# Mutational analysis of a nanobody directed at a Prevotella SLT domain protein

The target was a transglycosylase SLT domain-containing protein from Prevotella, possibly represented here by a single domain. The binding site spanned helices and adjoining loops, combining aromatic and aliphatic side chains with polar groups and exposed backbone.

Target sequence: MMLAFVSTGANAANENDDFDWSPVVDAIIHVESRGNANARNGQYVGVLQMSPTVVKAVNQILKQKGLKRRFSLADRYSVSKSREMFEIFMSYYNPNNSIEKAIRMWKGGTGYSIRATQKYFRKVMQHIDFD

Starting nanobody (VHH): QVQLVESGGGLVQAGGSLRLSCAASGYTVSDYYNGWYRQAPGKERELVAGIFPDGTLTYYADSVKGRFTISRDNAKNTVYLQMNSLKPEDTAVYYCAADRLTGYGPPYWGQGTQVTVSS

Folding the sequences together gives this model.
């Protein structure tokens, strides 16, 4: 397994604003919903299976940045808006753009356990297509 | 083994103040979204205030903005809600909660503390 540890180059926080999350988000979408934008599991909705709390977090991040843009709970059904929310969330909670942290945090929260997220992390890594 | 224990509720006259405490164990409060919710009789539980893991990002419902302040003490692993200028419509059971923010599973909840504001 050549991809057990994917390392991106080390940069100062937020210096790489053009980091491409697409391969990672595509893999998470596959694992979470198989790409079904209408997927619903209790309070978790859409391709990324977002909770309402993630939407709240994104909106508070935008507010702290002085931006007026806000997302609604219904925006979780939009693939493009879900991707935007993922990237906004990661810009604040994962400023070093760590792929491993993004995957583990999506499953286990900002205080995730490596052990508790290991099966999920391996599953998502298997679906990442870097080209 | 996560536990959240609310205290500080009680009966207070309109215009008064109360400070609620939520003592947490089994998790570190700075790793989670910690919120105060309230539920009045016949109404759905609503989020009143929240504090995000970084400690500076906060949320307040419009009905309490300017009157209520959420804070935390990381050394005591405790979340607070300072409630000023209380109104009879603030009467409810107040619950503290901890949410992973992302990830699966319901929030952790306390057992609640009654706040009653008399006119």

Nothing was measured in the laboratory; every structure and outcome was a computational prediction. Each trial mutated the baseline, the best design so far, and only improvements were carried forward. Numbering is sequential along each chain rather than by an antibody scheme, and residues belong to the binder unless assigned to the target.

## Trial 1: P53W and G105T

Pro53 in CDR2 rested against target Tyr93 and Thr110, while the backbone of Gly105 in CDR3 hydrogen-bonded to target Tyr44. Introduced together, P53W and G105T were a large setback for predicted binding. The variant could not be placed reliably. Both mutations added bulk and changed backbone flexibility, so either might have distorted its loop.

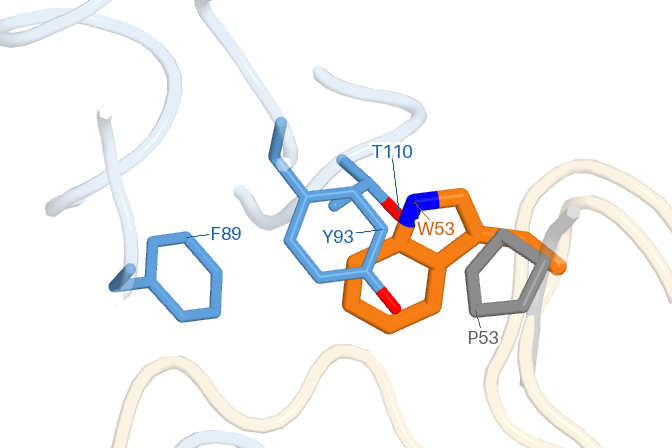
P53W overlaid on the baseline pose, with the old side chain gray, the new one orange, and target Phe89, Tyr93 and Thr110 blue. These views use one predicted model apiece and draw its polar contacts as dashes; the discussion ignores those that don't recur across predictions.

## Trial 2: F52N and L101F

Phe52 in CDR2 touched target Ala57 and Gln60, and Leu101 in CDR3 lay among target Thr53, Phe89, Tyr93 and Thr110. Computationally, the binder carrying F52N and L101F bound far less favorably than the baseline. No dependable complex emerged. Asparagine may have offered too little nonpolar surface, or the new ring may have crowded its site.

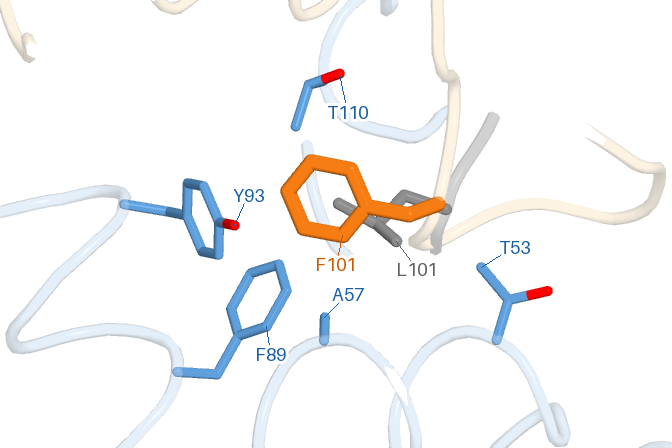
L101F among target Thr53, Ala57, Phe89, Tyr93 and Thr110.

## Trial 3: T102I and Y104V

In CDR3, Thr102 contacted target Val54, Phe89 and Trp106 and hydrogen-bonded to the backbone of target Met105. Tyr104 lay against target Tyr44 and Lys107, bonding to target Glu32 and the Lys107 backbone. With T102I and Y104V, predicted binding was much weaker. The binder's position was uncertain, although the loss of hydroxyl groups may have contributed.

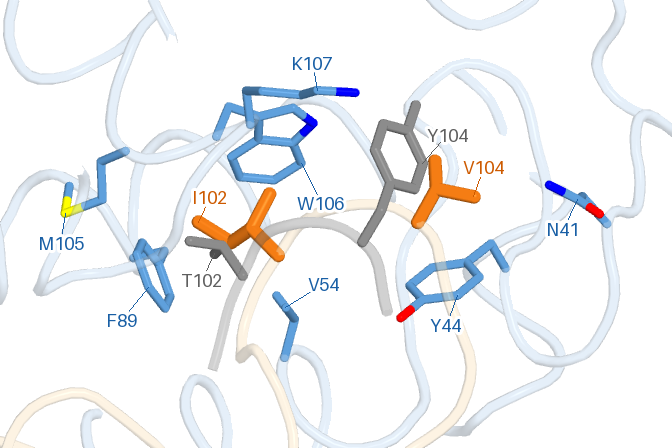
T102I and Y104V near target Tyr44, Val54, Phe89, Met105, Trp106 and Lys107.

## Trial 4: P53N

P53N alone replaced the proline beside target Tyr93 and Thr110. The mutation was predicted to be highly detrimental to binding. No reliable arrangement was found, suggesting that proline's compact nonpolar ring, or its restraint of CDR2, mattered here.

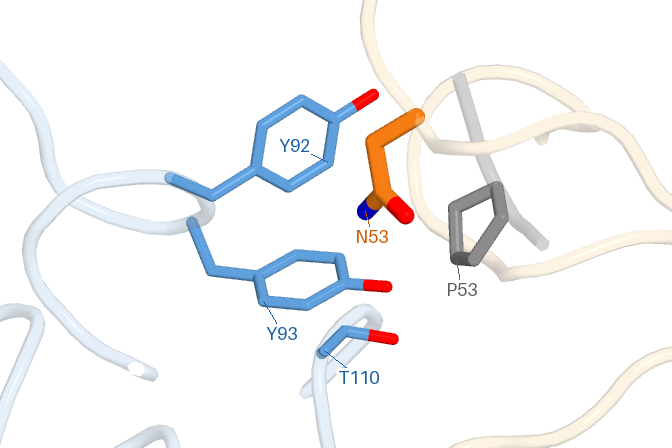
P53N beside target Tyr92, Tyr93 and Thr110.

## Trial 5: Y33H

Tyr33 in CDR1 leaned on target Thr53. Introduced into this binder, Y33H was an improvement for predicted binding and entered the baseline. Histidine kept the same contact, while Phe52 exchanged target Gln60 for Lys56. These small shifts did not clearly explain the gain.

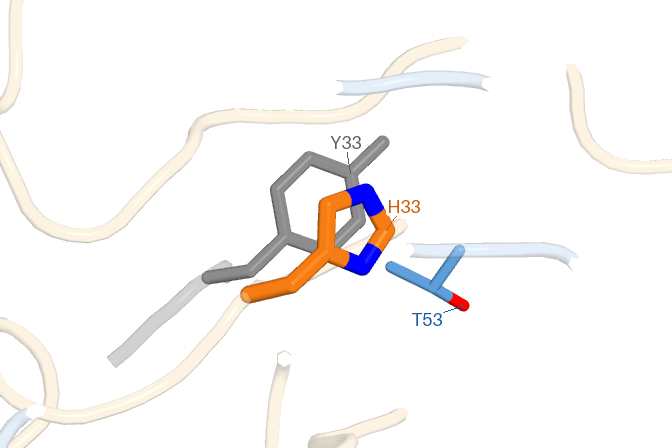
Y33H next to target Thr53.

## Trial 6: P53S and Y59F

Within CDR2, Pro53 met target Tyr93 and Thr110, and Tyr59 met target Gln60. In the model, the binder carrying P53S and Y59F bound very unfavorably compared with the baseline. Its contacts could not be assigned. Losing the proline may have sufficed, leaving the effect of Y59F unknown.

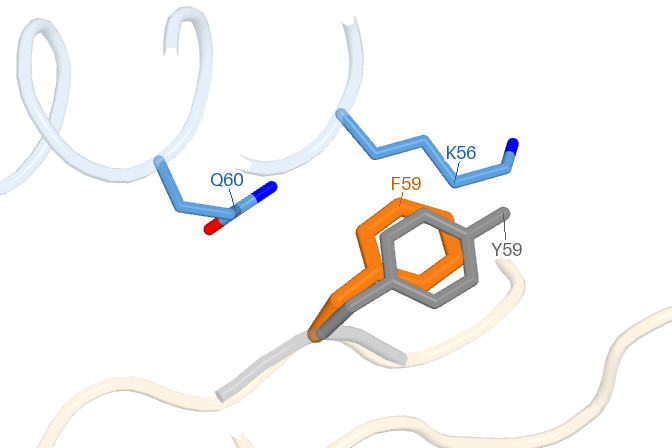
Y59F overlaid on the baseline pose, near target Lys56 and Gln60.

## Trial 7: R100Y

Arg100 in CDR3 hydrogen-bonded to the backbone of target Gly108. Relative to the baseline, R100Y gave far weaker computed binding. Tyrosine only grazed target Gly108, Gly109 and Thr110. Its rigid ring probably could not reach the backbone as the flexible arginine had.

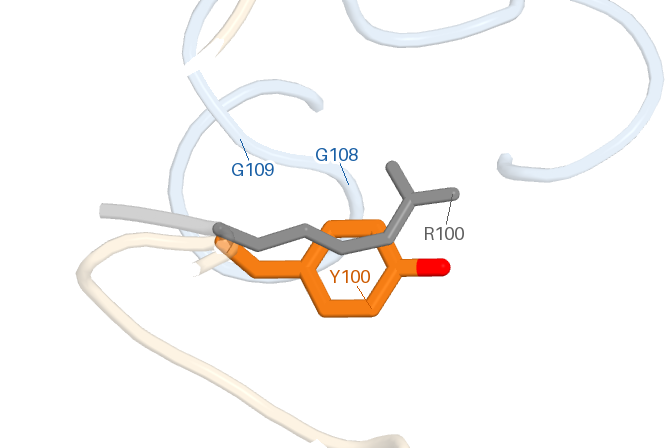
R100Y beside target Gly108 and Gly109.

## Trial 8: D99H and L101N

Asp99 in CDR3 touched and hydrogen-bonded to target Thr53. Leu101 contacted target Thr53, Phe89 and Tyr93, with a backbone bond to target Ser51. Applied jointly, D99H and L101N were predicted to harm binding severely. No credible complex resulted, perhaps because a hydrogen-bonding carboxylate and a hydrophobic side chain were removed at once.

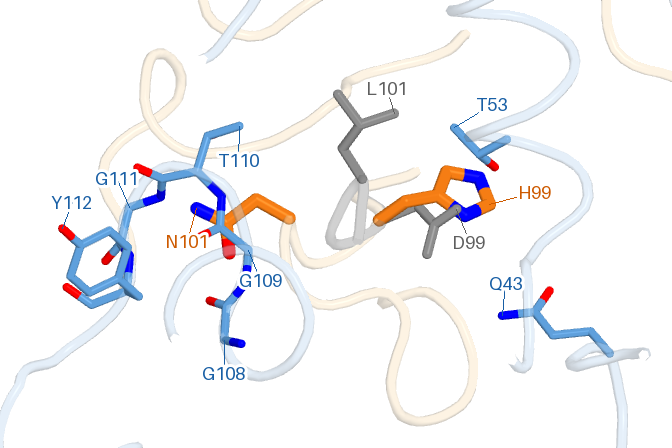
D99H and L101N overlaid on the baseline pose, with target Gln43, Thr53 and Gly108 through Tyr112.

## Trial 9: F52N and P53F

Phe52 lay against target Lys56 and Ala57, and Pro53 against target Tyr93 and Thr110. Introducing F52N and P53F was a major setback for modelled binding. The binder had no well-defined placement, consistent with earlier proline replacements, although the contribution of F52N could not be separated.

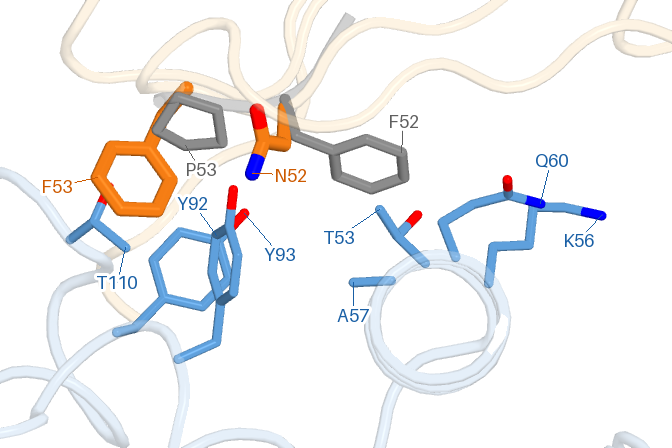
F52N and P53F overlaid on the baseline pose, near target Lys56, Ala57, Tyr93 and Thr110.

## Trial 10: T58L and T102V

Thr58 in CDR2 skimmed target Gln60, while Thr102 contacted target Phe89 and Trp106 and bonded to the target Met105 backbone. Computationally, the binder carrying T58L and T102V bound less favorably than the baseline. Leu58 remained marginal, and Tyr59 lost contact with target Gln60. Val102 touched target Val54, Phe89, Met105, Trp106 and Gly109. Valine resembles threonine in shape but lacks its hydroxyl, so the added packing may not have repaid the lost bond.

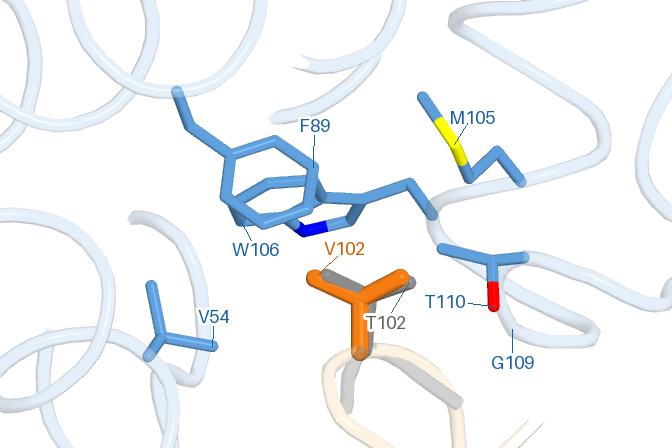
T102V among target Val54, Phe89, Met105, Trp106 and Gly109.

## Trial 11: Y104G and P107M

Tyr104 hydrogen-bonded to target Glu32 and the Lys107 backbone and rested on target Tyr44 and Lys107, whereas Pro107 in CDR3 had no consistent partner. With Y104G and P107M, predicted binding was stronger, and both mutations joined the baseline. Gly104 only brushed target Tyr44 and Lys107, Met107 reached target Gln43, and Thr56 gained a hydrogen bond to target Tyr92. A more flexible CDR3 may have outweighed the lost tyrosine contacts, but neither mutation was tested alone.

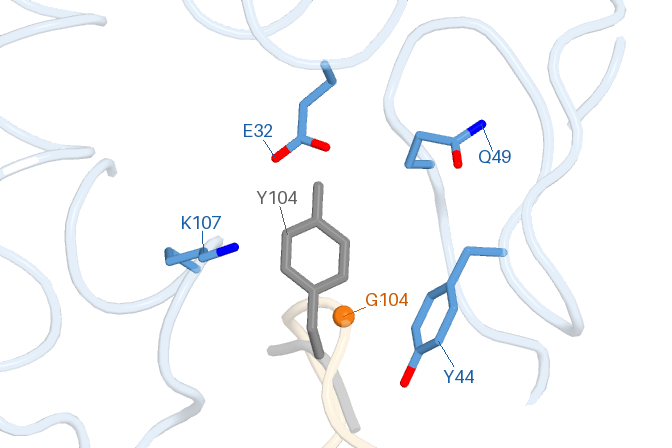
Y104G near target Glu32, Tyr44, Gln49 and Lys107.

## Trial 12: D54T and G103L

Asp54 in CDR2 hydrogen-bonded to target Tyr92, and the Gly103 backbone in CDR3 bonded to target Tyr44 and Trp106. Together, D54T and G103L were predicted to be detrimental to binding. Thr54 scarcely reached target Tyr93. Leu103 contacted target Glu32, Tyr44, Gln49 and Trp106, keeping only the Trp106 bond. Although Arg100 and Thr102 gained contacts, Met107 left target Gln43. The lost hydrogen bonds may have outweighed these gains.

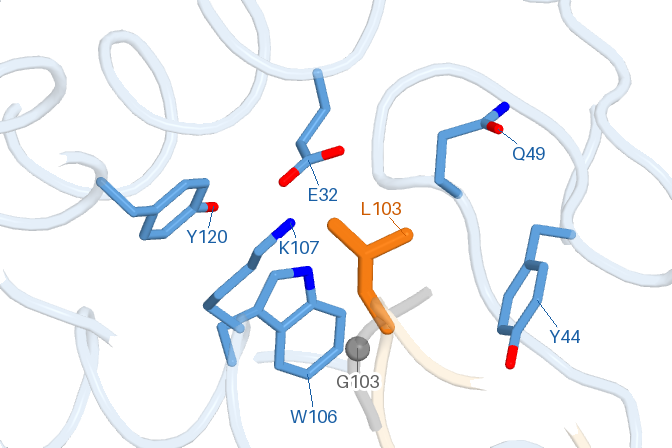
G103L among target Glu32, Tyr44, Gln49 and Trp106.

## Trial 13: L57M and G105M

Leu57 in CDR2 nestled among target Gln60, Ile61, Gln64 and Tyr92, while the Gly105 backbone bonded to target Tyr44. Introduced into the baseline, L57M and G105M were a large setback for expected binding. Met105 preserved the backbone bond, but Met57 touched only target Gln60 and Tyr93. Thr56 lost its bond to target Tyr92, and Leu101 parted from target Val54 and Tyr93. Branched leucine possibly fitted the helical surface better, though Met105 could also have shifted CDR3.

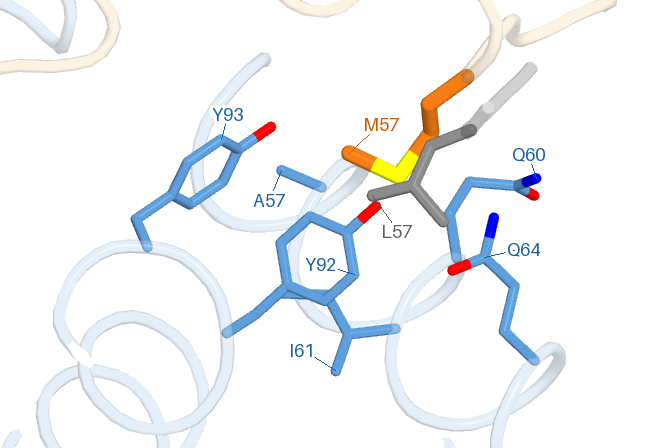
L57M near target Gln60, Ile61, Gln64, Tyr92 and Tyr93.

## Trial 14: D31Q and F52I

Asp31 in CDR1 touched target Gly111 and bonded through its backbone to target Thr110; Phe52 covered target Lys56 and Ala57. The binder carrying D31Q and F52I was computed to bind far less favorably than the baseline. Its orientation was unresolved. Isoleucine may have been a poor substitute for a flat ring, but D31Q could also have been responsible.

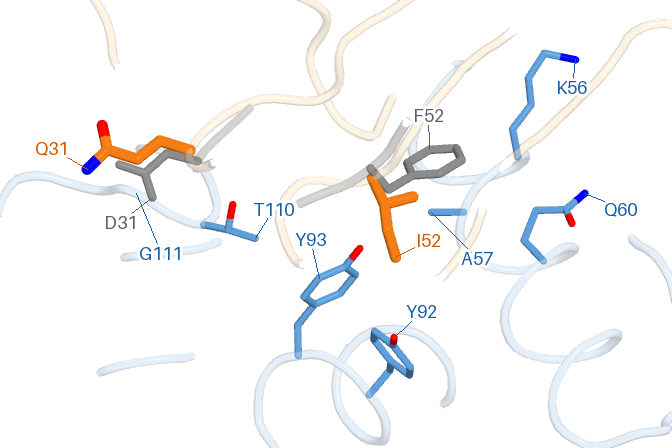
D31Q and F52I overlaid on the baseline pose, near target Lys56, Ala57, Thr110 and Gly111.

## Trial 15: L101I

Leu101 sat among target Thr53, Val54, Phe89 and Tyr93, its backbone bonded to target Ser51. Against the baseline, L101I gave much weaker predicted binding. Isoleucine retained only the contact with target Thr53. Asp31 lost its contacts and Pro53 left target Tyr93, despite gains at Thr102 and Gly105. Moving the side-chain branch nearer the backbone apparently spoiled the fit, with effects reaching the other loops.

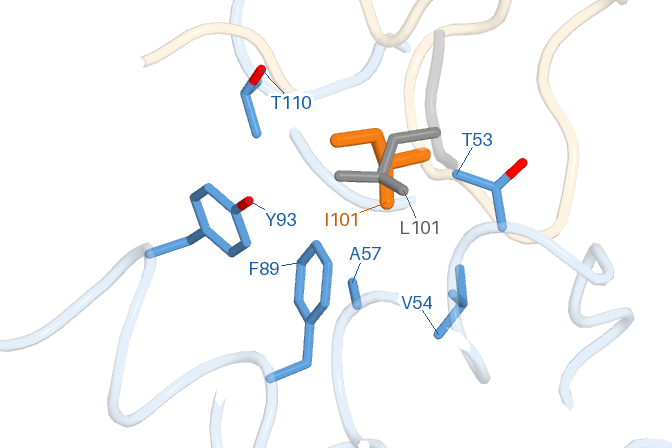
L101I among target Thr53, Val54, Phe89 and Tyr93.

## Trial 16: F52L and D99E

Phe52 adjoined target Lys56 and Ala57, and Asp99 bonded to target Thr53. Applied to this binder, F52L and D99E were predicted to be strongly detrimental. No trustworthy interface emerged. Because hydrophobicity and charge were conserved, shape or length probably mattered at one or both positions.

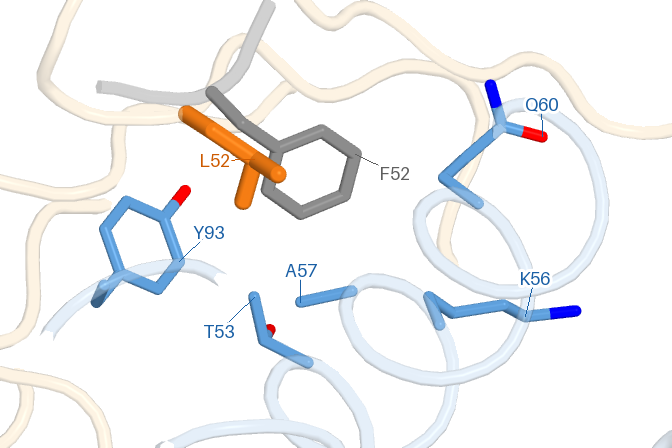
F52L near target Thr53, Lys56, Ala57 and Gln60.

## Trial 17: L101W and G104E

Leu101 occupied the patch formed by target Thr53, Val54, Phe89 and Tyr93, while Gly104 lightly touched target Tyr44 and Lys107. Introducing L101W and G104E was a severe setback for predicted binding. The complex could not be modelled with confidence. Tryptophan may have been too large, or glutamate may have been repelled by target Glu32.

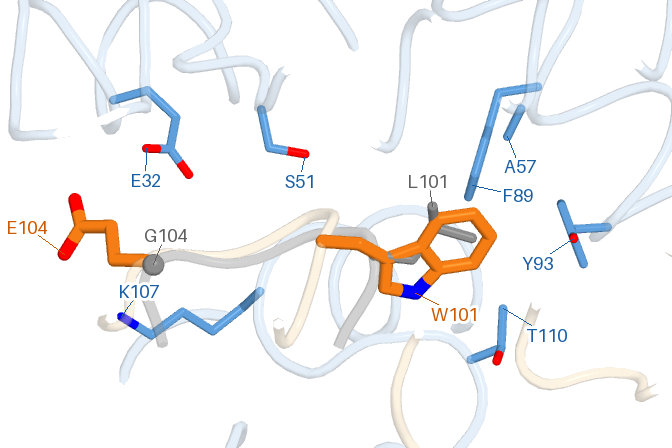
L101W and G104E near target Glu32, Phe89, Tyr93 and Lys107.

## Trial 18: H33Y and D54R

His33 contacted target Thr53, and Asp54 hydrogen-bonded to target Tyr92. Computationally, the binder carrying H33Y and D54R bound more favorably than the baseline and replaced it. The restored Tyr33 still met target Thr53, while Arg54 merely grazed target Tyr92 and Tyr93. Tyr59, Gly103 and Met107 lost contacts with target Lys56, Tyr44 and Gln43, respectively. The contacts did not explain the improvement, and neither mutation could be credited alone.

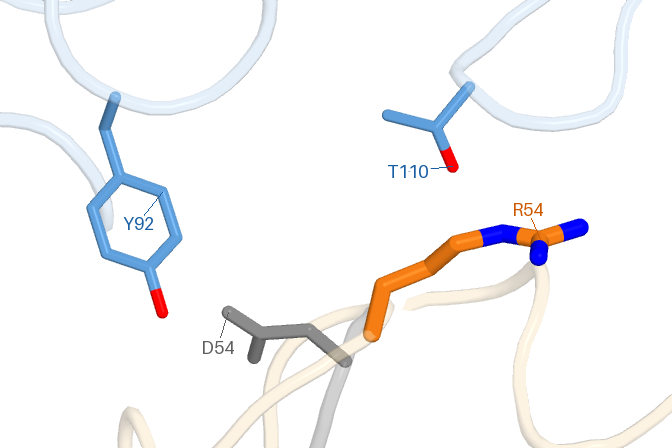
D54R near target Tyr92 and Thr110.

## The resulting design

The best design overall came from trial 18 and differed from the start by D54R, Y104G and P107M. It was predicted to bind far better than the starting nanobody, with a confidently modelled interface.

Final sequence: QVQLVESGGGLVQAGGSLRLSCAASGYTVSDYYNGWYRQAPGKERELVAGIFPRGTLTYYADSVKGRFTISRDNAKNTVYLQMNSLKPEDTAVYYCAADRLTGGGPMYWGQGTQVTVSS

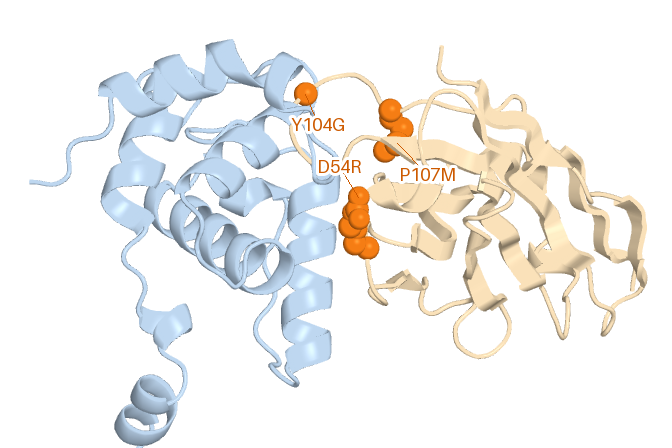
The whole final complex, with the target pale blue, the binder pale orange, and the side chains that differ from the start as orange spheres.

## What the predictions favored

The predictions favored a close fit to the hydrophobic patch around target Phe89 and Tyr93. Single mutations supported keeping Leu101, where even isoleucine fared poorly, and the compact, rigid Pro53. They also favored arginine over tyrosine at binder position 100, although Arg100 was not among the final contacts.

Paired mutations gave less direct support for aromatic Phe52 and branched Leu57 along the target helix, short acidic Asp99 beside target Thr53, and a Thr102 hydroxyl directed at the target backbone. Gly103, Gly104 and Gly105 bonded to target Trp106 or Tyr44 through backbone alone, while binder positions 33, 54, 104 and 107 accepted some change. The results argued against altering the shape or polarity of the central hydrophobic residues and, more tentatively, against enlarging these glycines or trading the Thr102 hydrogen bond for extra packing.